Substitutions in a minibinder for the copper chaperone PCu(A)C

Target, the bacterial copper chaperone PCu(A)C: MKHLVAAFILICGSVSAQSYQLGDLTITDAFSYPTTGRSGAGYFTLSNEGAADALLGVEADYPKVMLHKSMMKDGVMTMEHQMRVVVPTQGQIEFAPGGYHVMFMGLKEGWGVGDDIKATLIFETSGSLDVTFKVIERP

Starting minibinder: DDDGLTPEEREQRRKIRQEFAIFQFEFIKLMADFEQGDSSPELLRRIRKLQADFDEFVRRVGGRLVTPADKEQFRGVKRSLRRLHRDYDERNA

Predicted complex (target, then binder):
Amino acid sequence: MKHLVAAFILICGSVSAQSYQLGDLTITDAFSYPTTGRSGAGYFTLSNEGAADALLGVEADYPKVMLHKSMMKDGVMTMEHQMRVVVPTQGQIEFAPGGYHVMFMGLKEGWGVGDDIKATLIFETSGSLDVTFKVIERP
Amino acid sequence: DDDGLTPEEREQRRKIRQEFAIFQFEFIKLMADFEQGDSSPELLRRIRKLQADFDEFVRRVGGRLVTPADKEQFRGVKRSLRRLHRDYDERNA
Repeated sequence: MKHLVAAFILICGSVSAQSYQLGDLTITDAFSYPTTGRSGAGYFTLSNEGAADALLGVEADYPKVMLHKSMMKDGVMTMEHQMRVVVPTQGQIEFAPGGYHVMFMGLKEGWGVGDDIKATLIFETSGSLDVTFKVIERP
Repeated sequence: DDDGLTPEEREQRRKIRQEFAIFQFEFIKLMADFEQGDSSPELLRRIRKLQADFDEFVRRVGGRLVTPADKEQFRGVKRSLRRLHRDYDERNA
């Protein structure tokens, strides 16, 4: 069974998809978009192969960083602070525009494409995980 | 197909929804800045620009590719921007 199998499946342009692991938790596709104001938002996919856990917060070198969820209430878009975002066993939570996001506030200067935004995700049981949000071009 | 759209039409609808998501992203940043006390003339300029750009987007993306649910979401963002503009004006009155 000494064939060429391994040589080709892993190399075929699997680029950039930076993955972060903390025990059974996995963060993928951490990104943001450019911003020129005093606020930015971060997005990612959080997967859990283990016991249920919860994201309690995010820390970064900015005056205020909060977990928010956007929703439509009574015909208006609202944002609600999230004290806990549960990730069930064998579950997945997507942070995406129009839903969950990390809100970074008090920016002294904006973010441009190619910038790296470093943050630490704080979990209830699994501990802390350092993540870099990559600022990418708007689609 | 299940919605009567061709593959090309389904792709166009997906692009419309992606573009709408960017407006949602821009709105939450304006709201966050305002809620943190920003009362600058620059914030007002950004609010007005997003209102104008969103109105142009809604005019451009008409027809059968925009579902009733999409339209309700668009109206929600439009109302939210108008409320933010009013709140800005009241803070600076």

All structures and binding outcomes described here were predicted by computation, and none was measured.

Design 1. With Ile22→Tyr in the starting binder, recognition of the target was predicted to improve. Both side chains lay on helix 1 against target Tyr33, Arg138 and Pro139, and the broad aromatic ring probably fitted these flat groups better. Although binder Glu26 lost its salt bridge to target Arg138, this became the best design so far.

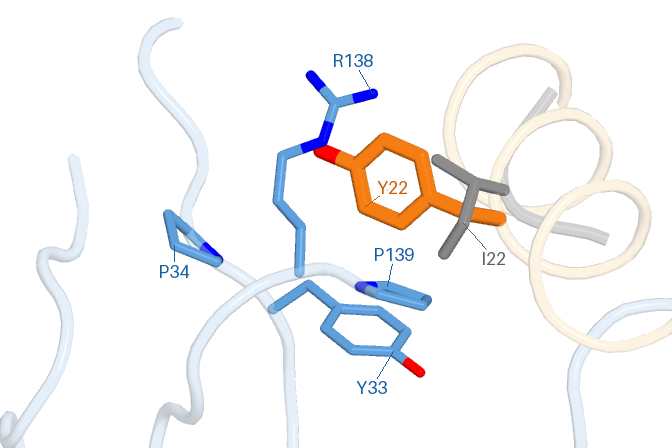
Ile22→Tyr, with the old side chain in gray, the new one in orange, and target Tyr33, Pro34, Arg138 and Pro139 in blue. These views use one predicted model apiece and draw its polar contacts as dashes; the discussion ignores those that don't recur across predictions.

Design 2. Applied to the best design so far, Tyr22→Arg was predicted to disfavor binding strongly. The binder could no longer be placed reliably on the target. Removing the ring and bringing a positive charge near target Arg138 may both have contributed. Tyr22 was kept.

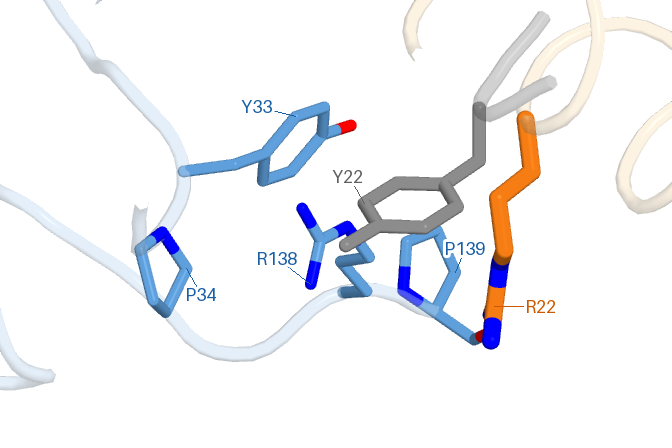
Tyr22→Arg beside target Tyr33, Pro34, Arg138 and Pro139.

Design 3. Compared with the best design so far, Ala21→Leu gave worse computed binding. This helix 1 residue still touched target Pro97, but binder Gln24 lost contact with target Gly98, and binder Phe25 with Pro97. The branched side chain may have eased its neighbors away from that loop. Alanine stayed.

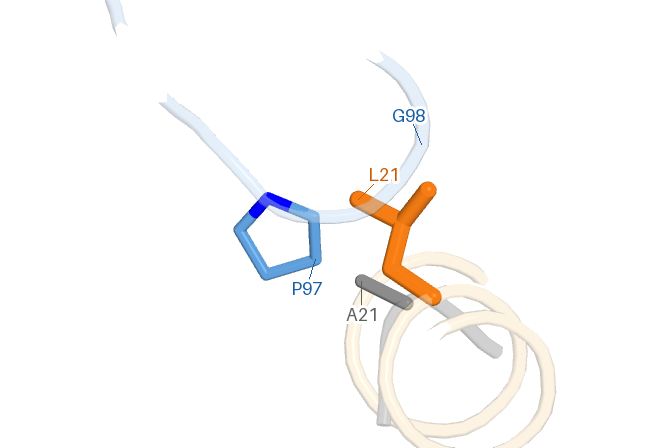
Ala21→Leu with target Pro97 and Gly98.

Design 4. When Ser80→Met was made, predicted recognition deteriorated sharply. The serine, on helix 3, had formed a hydrogen bond to the backbone of target Met77, in a strand. Methionine is longer and has no hydroxyl, which could explain why no dependable bound arrangement emerged. The substitution was dropped.

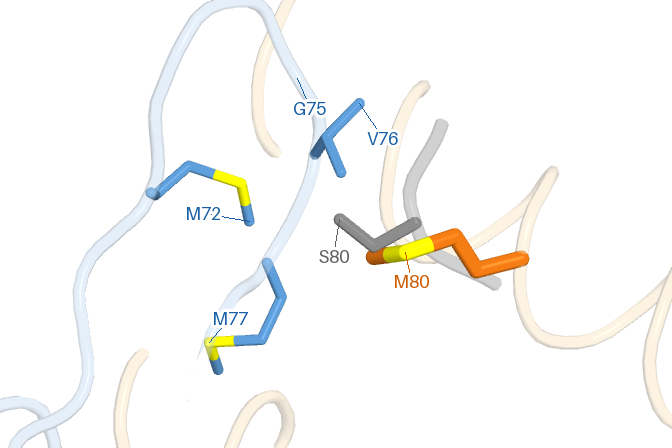
Ser80→Met near target Met72, Gly75, Val76 and Met77.

Design 5. Introduced into the best design so far, Phe25→Tyr/Met31→Leu/Val77→Trp favored predicted binding. On helix 1, Tyr25 stayed against target Tyr33, Ala41 and Tyr43, left Pro97, and added hydrogen bonds to the backbone of Tyr33 and Pro34. Leu31 preserved the contact with target Met79, while Trp77, on helix 3, found no consistent partner. Binder Lys29 traded a hydrogen bond to target Thr35 for a backbone one to Ser39. No single substitution could be credited, and all three were carried forward.

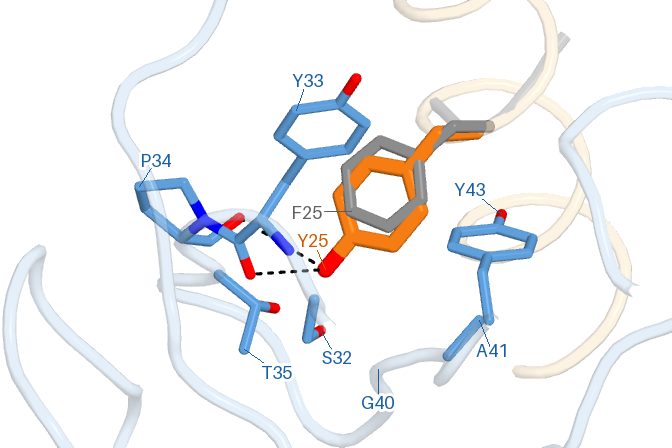
Phe25→Tyr among target Tyr33, Pro34, Ala41 and Tyr43.

Design 6. Set against the best design so far, Ile28→Tyr was predicted to bind worse. The isoleucine, on helix 1, had rested on target Met79 and His101. Tyrosine kept Met79 but left His101, reaching target Ser70, Met77 and Thr78 and hydrogen bonding to the Thr78 backbone. Binder Lys29 also lost its backbone bond to target Ser39. The site appeared to suit a more compact side chain, and Ile28 remained.

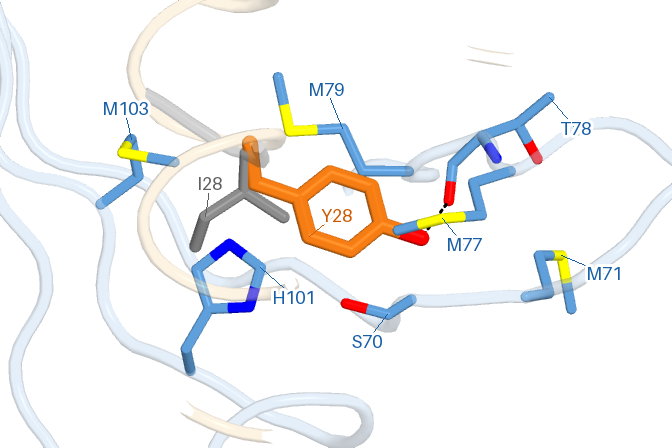
Ile28→Tyr with target Ser70, Met77, Thr78, Met79 and His101.

Design 7. With Tyr25→Asp/Ile28→Thr/Leu31→Arg, recognition was expected to continue essentially unaltered. Asp25 gave up the hydrogen bonds to the target backbone but made one to target Tyr43. Thr28 lay against target Met79, His101 and Met103, and Arg31 still met Met79, presumably through its aliphatic stem. Gains and losses may have offset one another, and the set was not adopted.

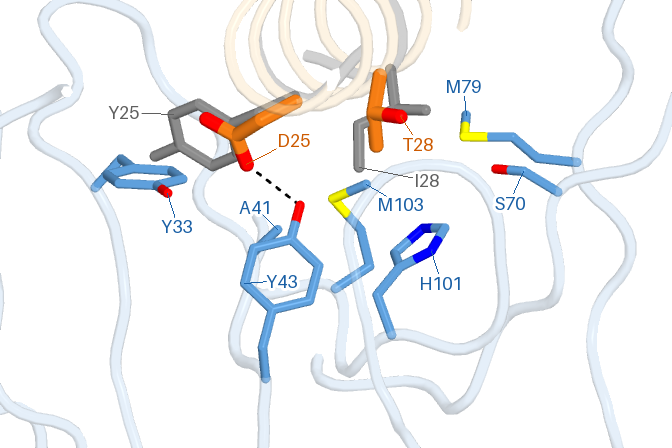
Tyr25→Asp/Ile28→Thr with target Tyr33, Tyr43, Met79, His101 and Met103.

Design 8. Applied to the best design so far, Tyr25→Leu/Lys29→Thr/Asp33→Gln heavily disfavored modelled binding. The replaced helix 1 residues had all made hydrogen bonds to the target stretch from Tyr33 to Ser39. Disturbing them together plausibly undid that network, but the complex was too uncertain to inspect and no one substitution could be blamed. None was kept.

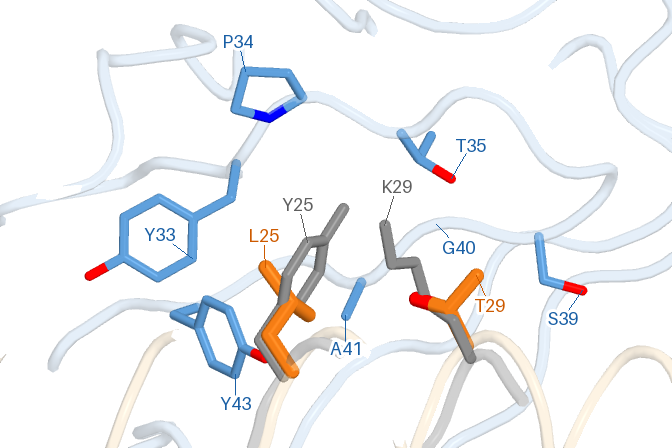
Tyr25→Leu/Lys29→Thr beside target Tyr33, Pro34, Ser39 and Tyr43.

Design 9. Relative to the best design so far, Tyr22→Ala gave far worse predicted binding. Alanine made no lasting contact where the ring had covered target Tyr33, Arg138 and Pro139, and binder Lys29 lost its hydrogen bond to the backbone of target Pro34. As no charge had been added, the result suggested that the packing itself mattered. Tyr22 was retained.

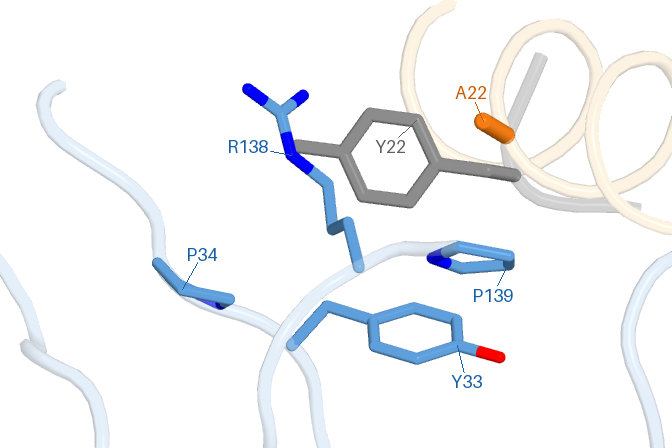
Tyr22→Ala with target Tyr33, Pro34, Arg138 and Pro139.

Design 10. Once Lys29→Asp was made, computed recognition deteriorated greatly. Lysine had hydrogen bonded to the backbone of target Pro34 and lain along Ser39 and Gly40, whereas aspartate only grazed this stretch. A short carboxylate lacks lysine's reach and cannot donate a hydrogen bond to a carbonyl, which probably accounted for the loss. A renewed salt bridge from binder Glu26 to target Arg138 did not compensate, and Lys29 stayed.

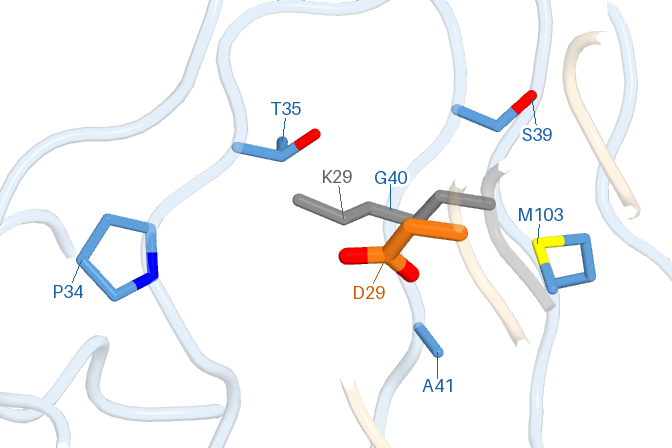
Lys29→Asp near target Pro34, Thr35, Ser39, Gly40 and Ala41.

Design 11. In the best design so far, Gln24→Glu/Asp33→Ser/Gly76→Phe was predicted to disfavor binding severely. Previously, Gln24 had touched target Pro97 and Gly98, Asp33 had hydrogen bonded to target Ser39, and Gly76 on helix 3 had just brushed target Met72 and Gly75. A ring in place of glycine might have crowded that edge, but the variant yielded no trustworthy complex and the effects could not be separated. All three were discarded.

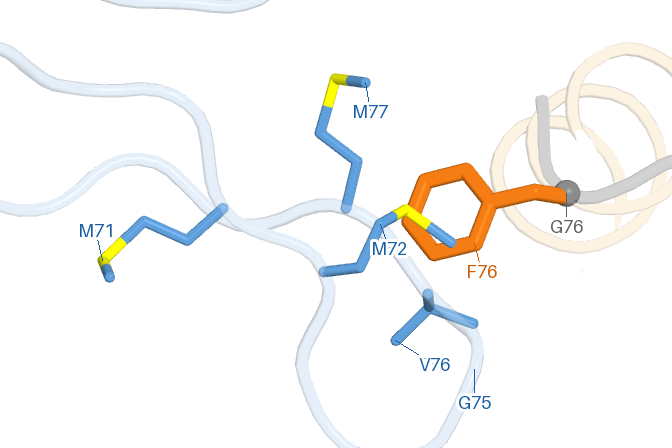
Gly76→Phe, with the variant laid onto the earlier design's pose, beside target Met72, Gly75, Val76 and Met77.

Design 12. Compared with the best design so far, Ala21→Met was about equivalent in predicted binding. Methionine touched target Pro97 as alanine had, and the surrounding contacts held. Leucine's poorer result here therefore seemed to reflect shape more than size, since an unbranched chain can bend aside more easily. Ala21 was left in place.

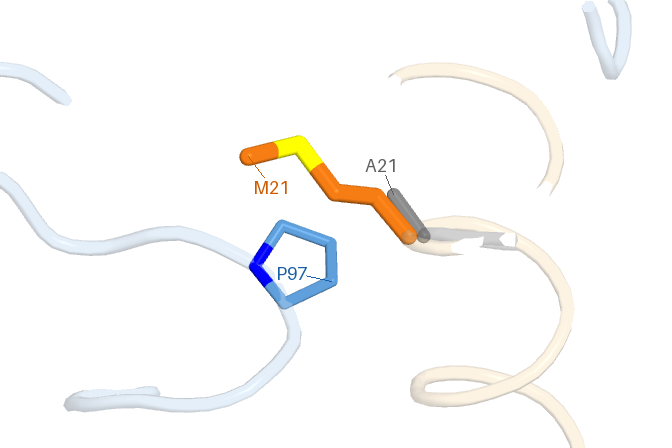
Ala21→Met next to target Pro97.

Design 13. With Tyr25→Ser, recognition of the target was predicted to improve. Serine surrendered the hydrogen bonds to the backbone of target Tyr33 and Pro34, but formed one to Tyr43 and nestled against Tyr33, Tyr43 and Pro97. Binder Glu19 gained a salt bridge to target Arg138, while binder Ile28 and Lys29 reached target Met103 and Thr35, respectively. A small polar residue may have let helix 1 settle more favorably, a reading consistent with the similar contacts of Asp25 in design 7. This became the best design so far.

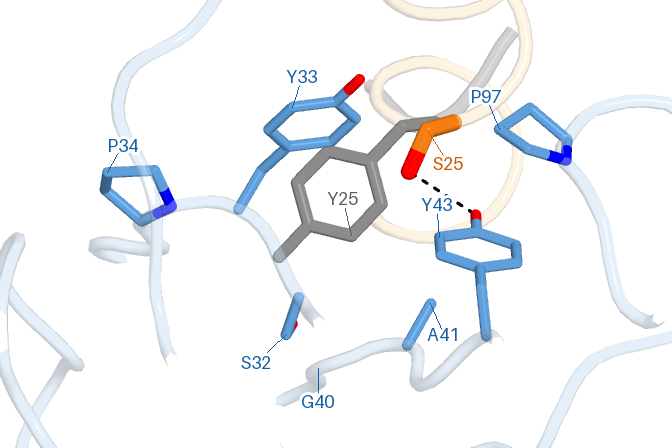
Tyr25→Ser among target Tyr33, Pro34, Ala41, Tyr43 and Pro97.

Design 14. Applied to the best design so far, Gln36→Phe was neutral for predicted binding. This helix 1 position kept its contact with target Met105 and added one with Lys64, but lost its hydrogen bond to Ser39. New packing may have roughly balanced the lost polar contact. Gln36 was retained.

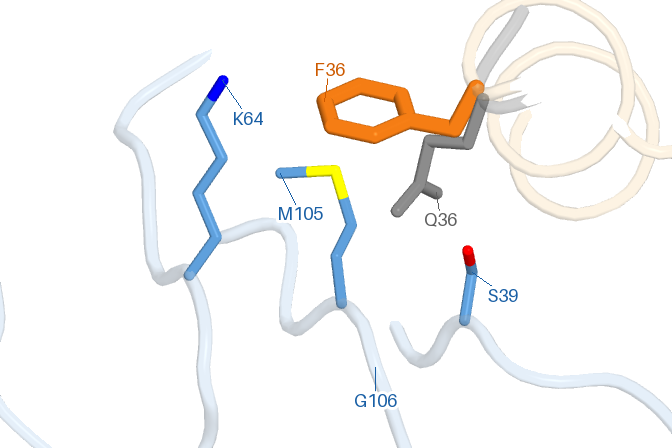
Gln36→Phe with target Ser39, Lys64, Met105 and Gly106.

Design 15. Against the best design so far, Ser80→Ile came out worse in computed binding. Isoleucine leaned on target Met72 and Met77 but could not reproduce the hydrogen bond to the Met77 backbone, and neighboring binder Arg79 let go of target Gly75. Together with design 4, this suggested that hydrophobic bulk was a poor exchange for the small hydroxyl. Serine stayed.

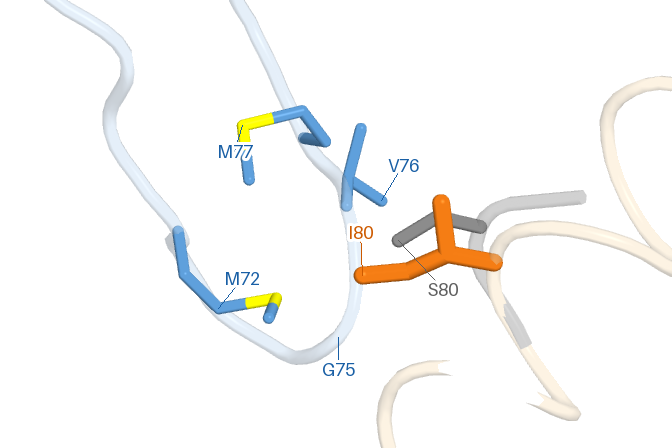
Ser80→Ile beside target Met72, Gly75, Val76 and Met77.

Design 16. When Arg46→Ser was made, predicted recognition continued much as before. The arginine, on helix 2, had only skimmed target Thr36 and Gly37, so there was apparently little to lose. Binder Lys29 parted from target Thr35, and binder Gln36 lost its hydrogen bond to target Ser39, without evident cost. The substitution was not taken forward.

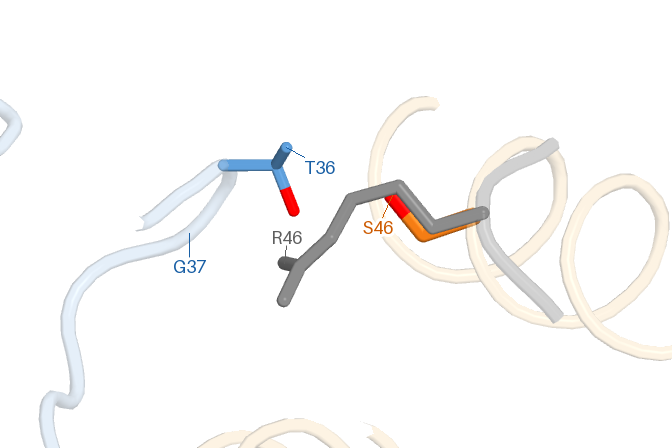
Arg46→Ser near target Thr36 and Gly37.

Design 17. Introduced into the best design so far, Arg46→Glu was computed to be binding-neutral. Glutamate formed a hydrogen bond to target Thr36, but such a bond at the rim of an interface competes with water and may be worth little. Positive, neutral and negative side chains had thus fared alike, and Arg46 remained.

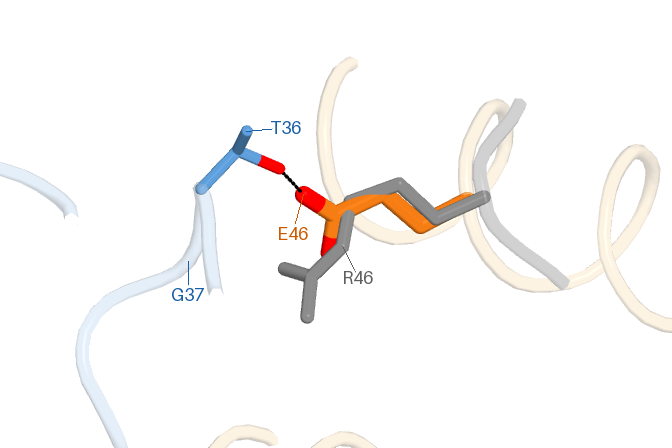
Arg46→Glu near target Thr36 and Gly37.

Design 18. Compared with the best design so far, Asp33→Tyr was predicted to bind far worse. Tyrosine still hydrogen bonded to the backbone of target Arg38 and Ser39 and also reached Met105, but the bond to the Ser39 side chain disappeared. So did the bond from binder Gln36 to that serine and the salt bridge from binder Glu19 to target Arg138. A compact negative group may have suited the neighborhood of Arg38 better, though the contacts only partly explained so large a drop. Asp33 was kept.

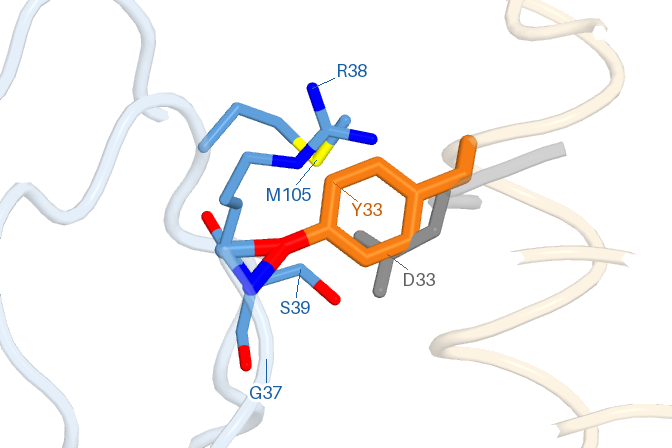
Asp33→Tyr with target Gly37, Arg38, Ser39 and Met105.

The best design overall was design 13, whose predicted binding was far better than that of the starting binder. It differed from the start by Ile22→Tyr/Phe25→Ser/Met31→Leu/Val77→Trp, and its interface was modelled with confidence.

Final sequence: DDDGLTPEEREQRRKIRQEFAYFQSEFIKLLADFEQGDSSPELLRRIRKLQADFDEFVRRVGGRLVTPADKEQFRGWKRSLRRLHRDYDERNA

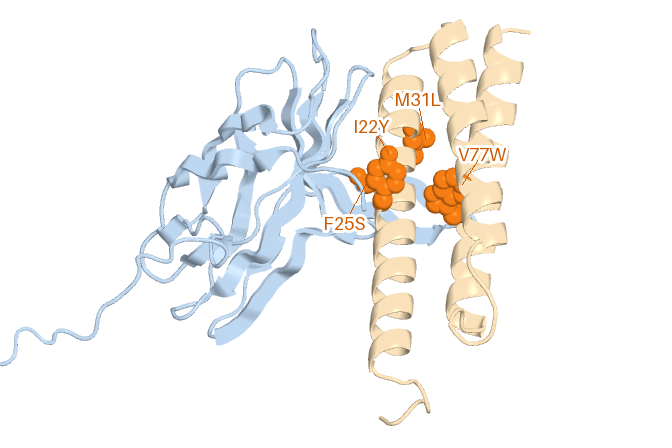
The whole final complex, with the target in pale blue, the binder in pale orange, and the side chains that differ from the start as orange spheres.

The predictions favored an interface carried mainly by binder helix 1. Position 22 did best with an aromatic ring against target Tyr33, Arg138 and Pro139, and position 25 with a small polar serine bonded to target Tyr43. The long donor Lys29 and the compact acid Asp33 suited the target backbone from Pro34 to Ser39. Nonpolar Phe27, Ile28, Leu31 and Ala32 covered the patch formed by target Met77, Met79, His101 and Met103, although only position 28 was varied alone. On helix 3, the predictions favored a small hydroxyl at position 80, bonded to the backbone of target Met77, with Arg79 alongside holding target Gly75.

The single substitutions to avoid, by the same predictions, were alanine or arginine at binder position 22, aspartate at 29, tyrosine at 28 or 33, methionine or isoleucine at 80, and leucine at 21. Positions 36 and 46 tolerated what was tried. Larger side chains that touched more of the target were not reliably better, and the predictions generally favored keeping the ring at 22 and the hydrogen bonds from 29, 33 and 80 intact.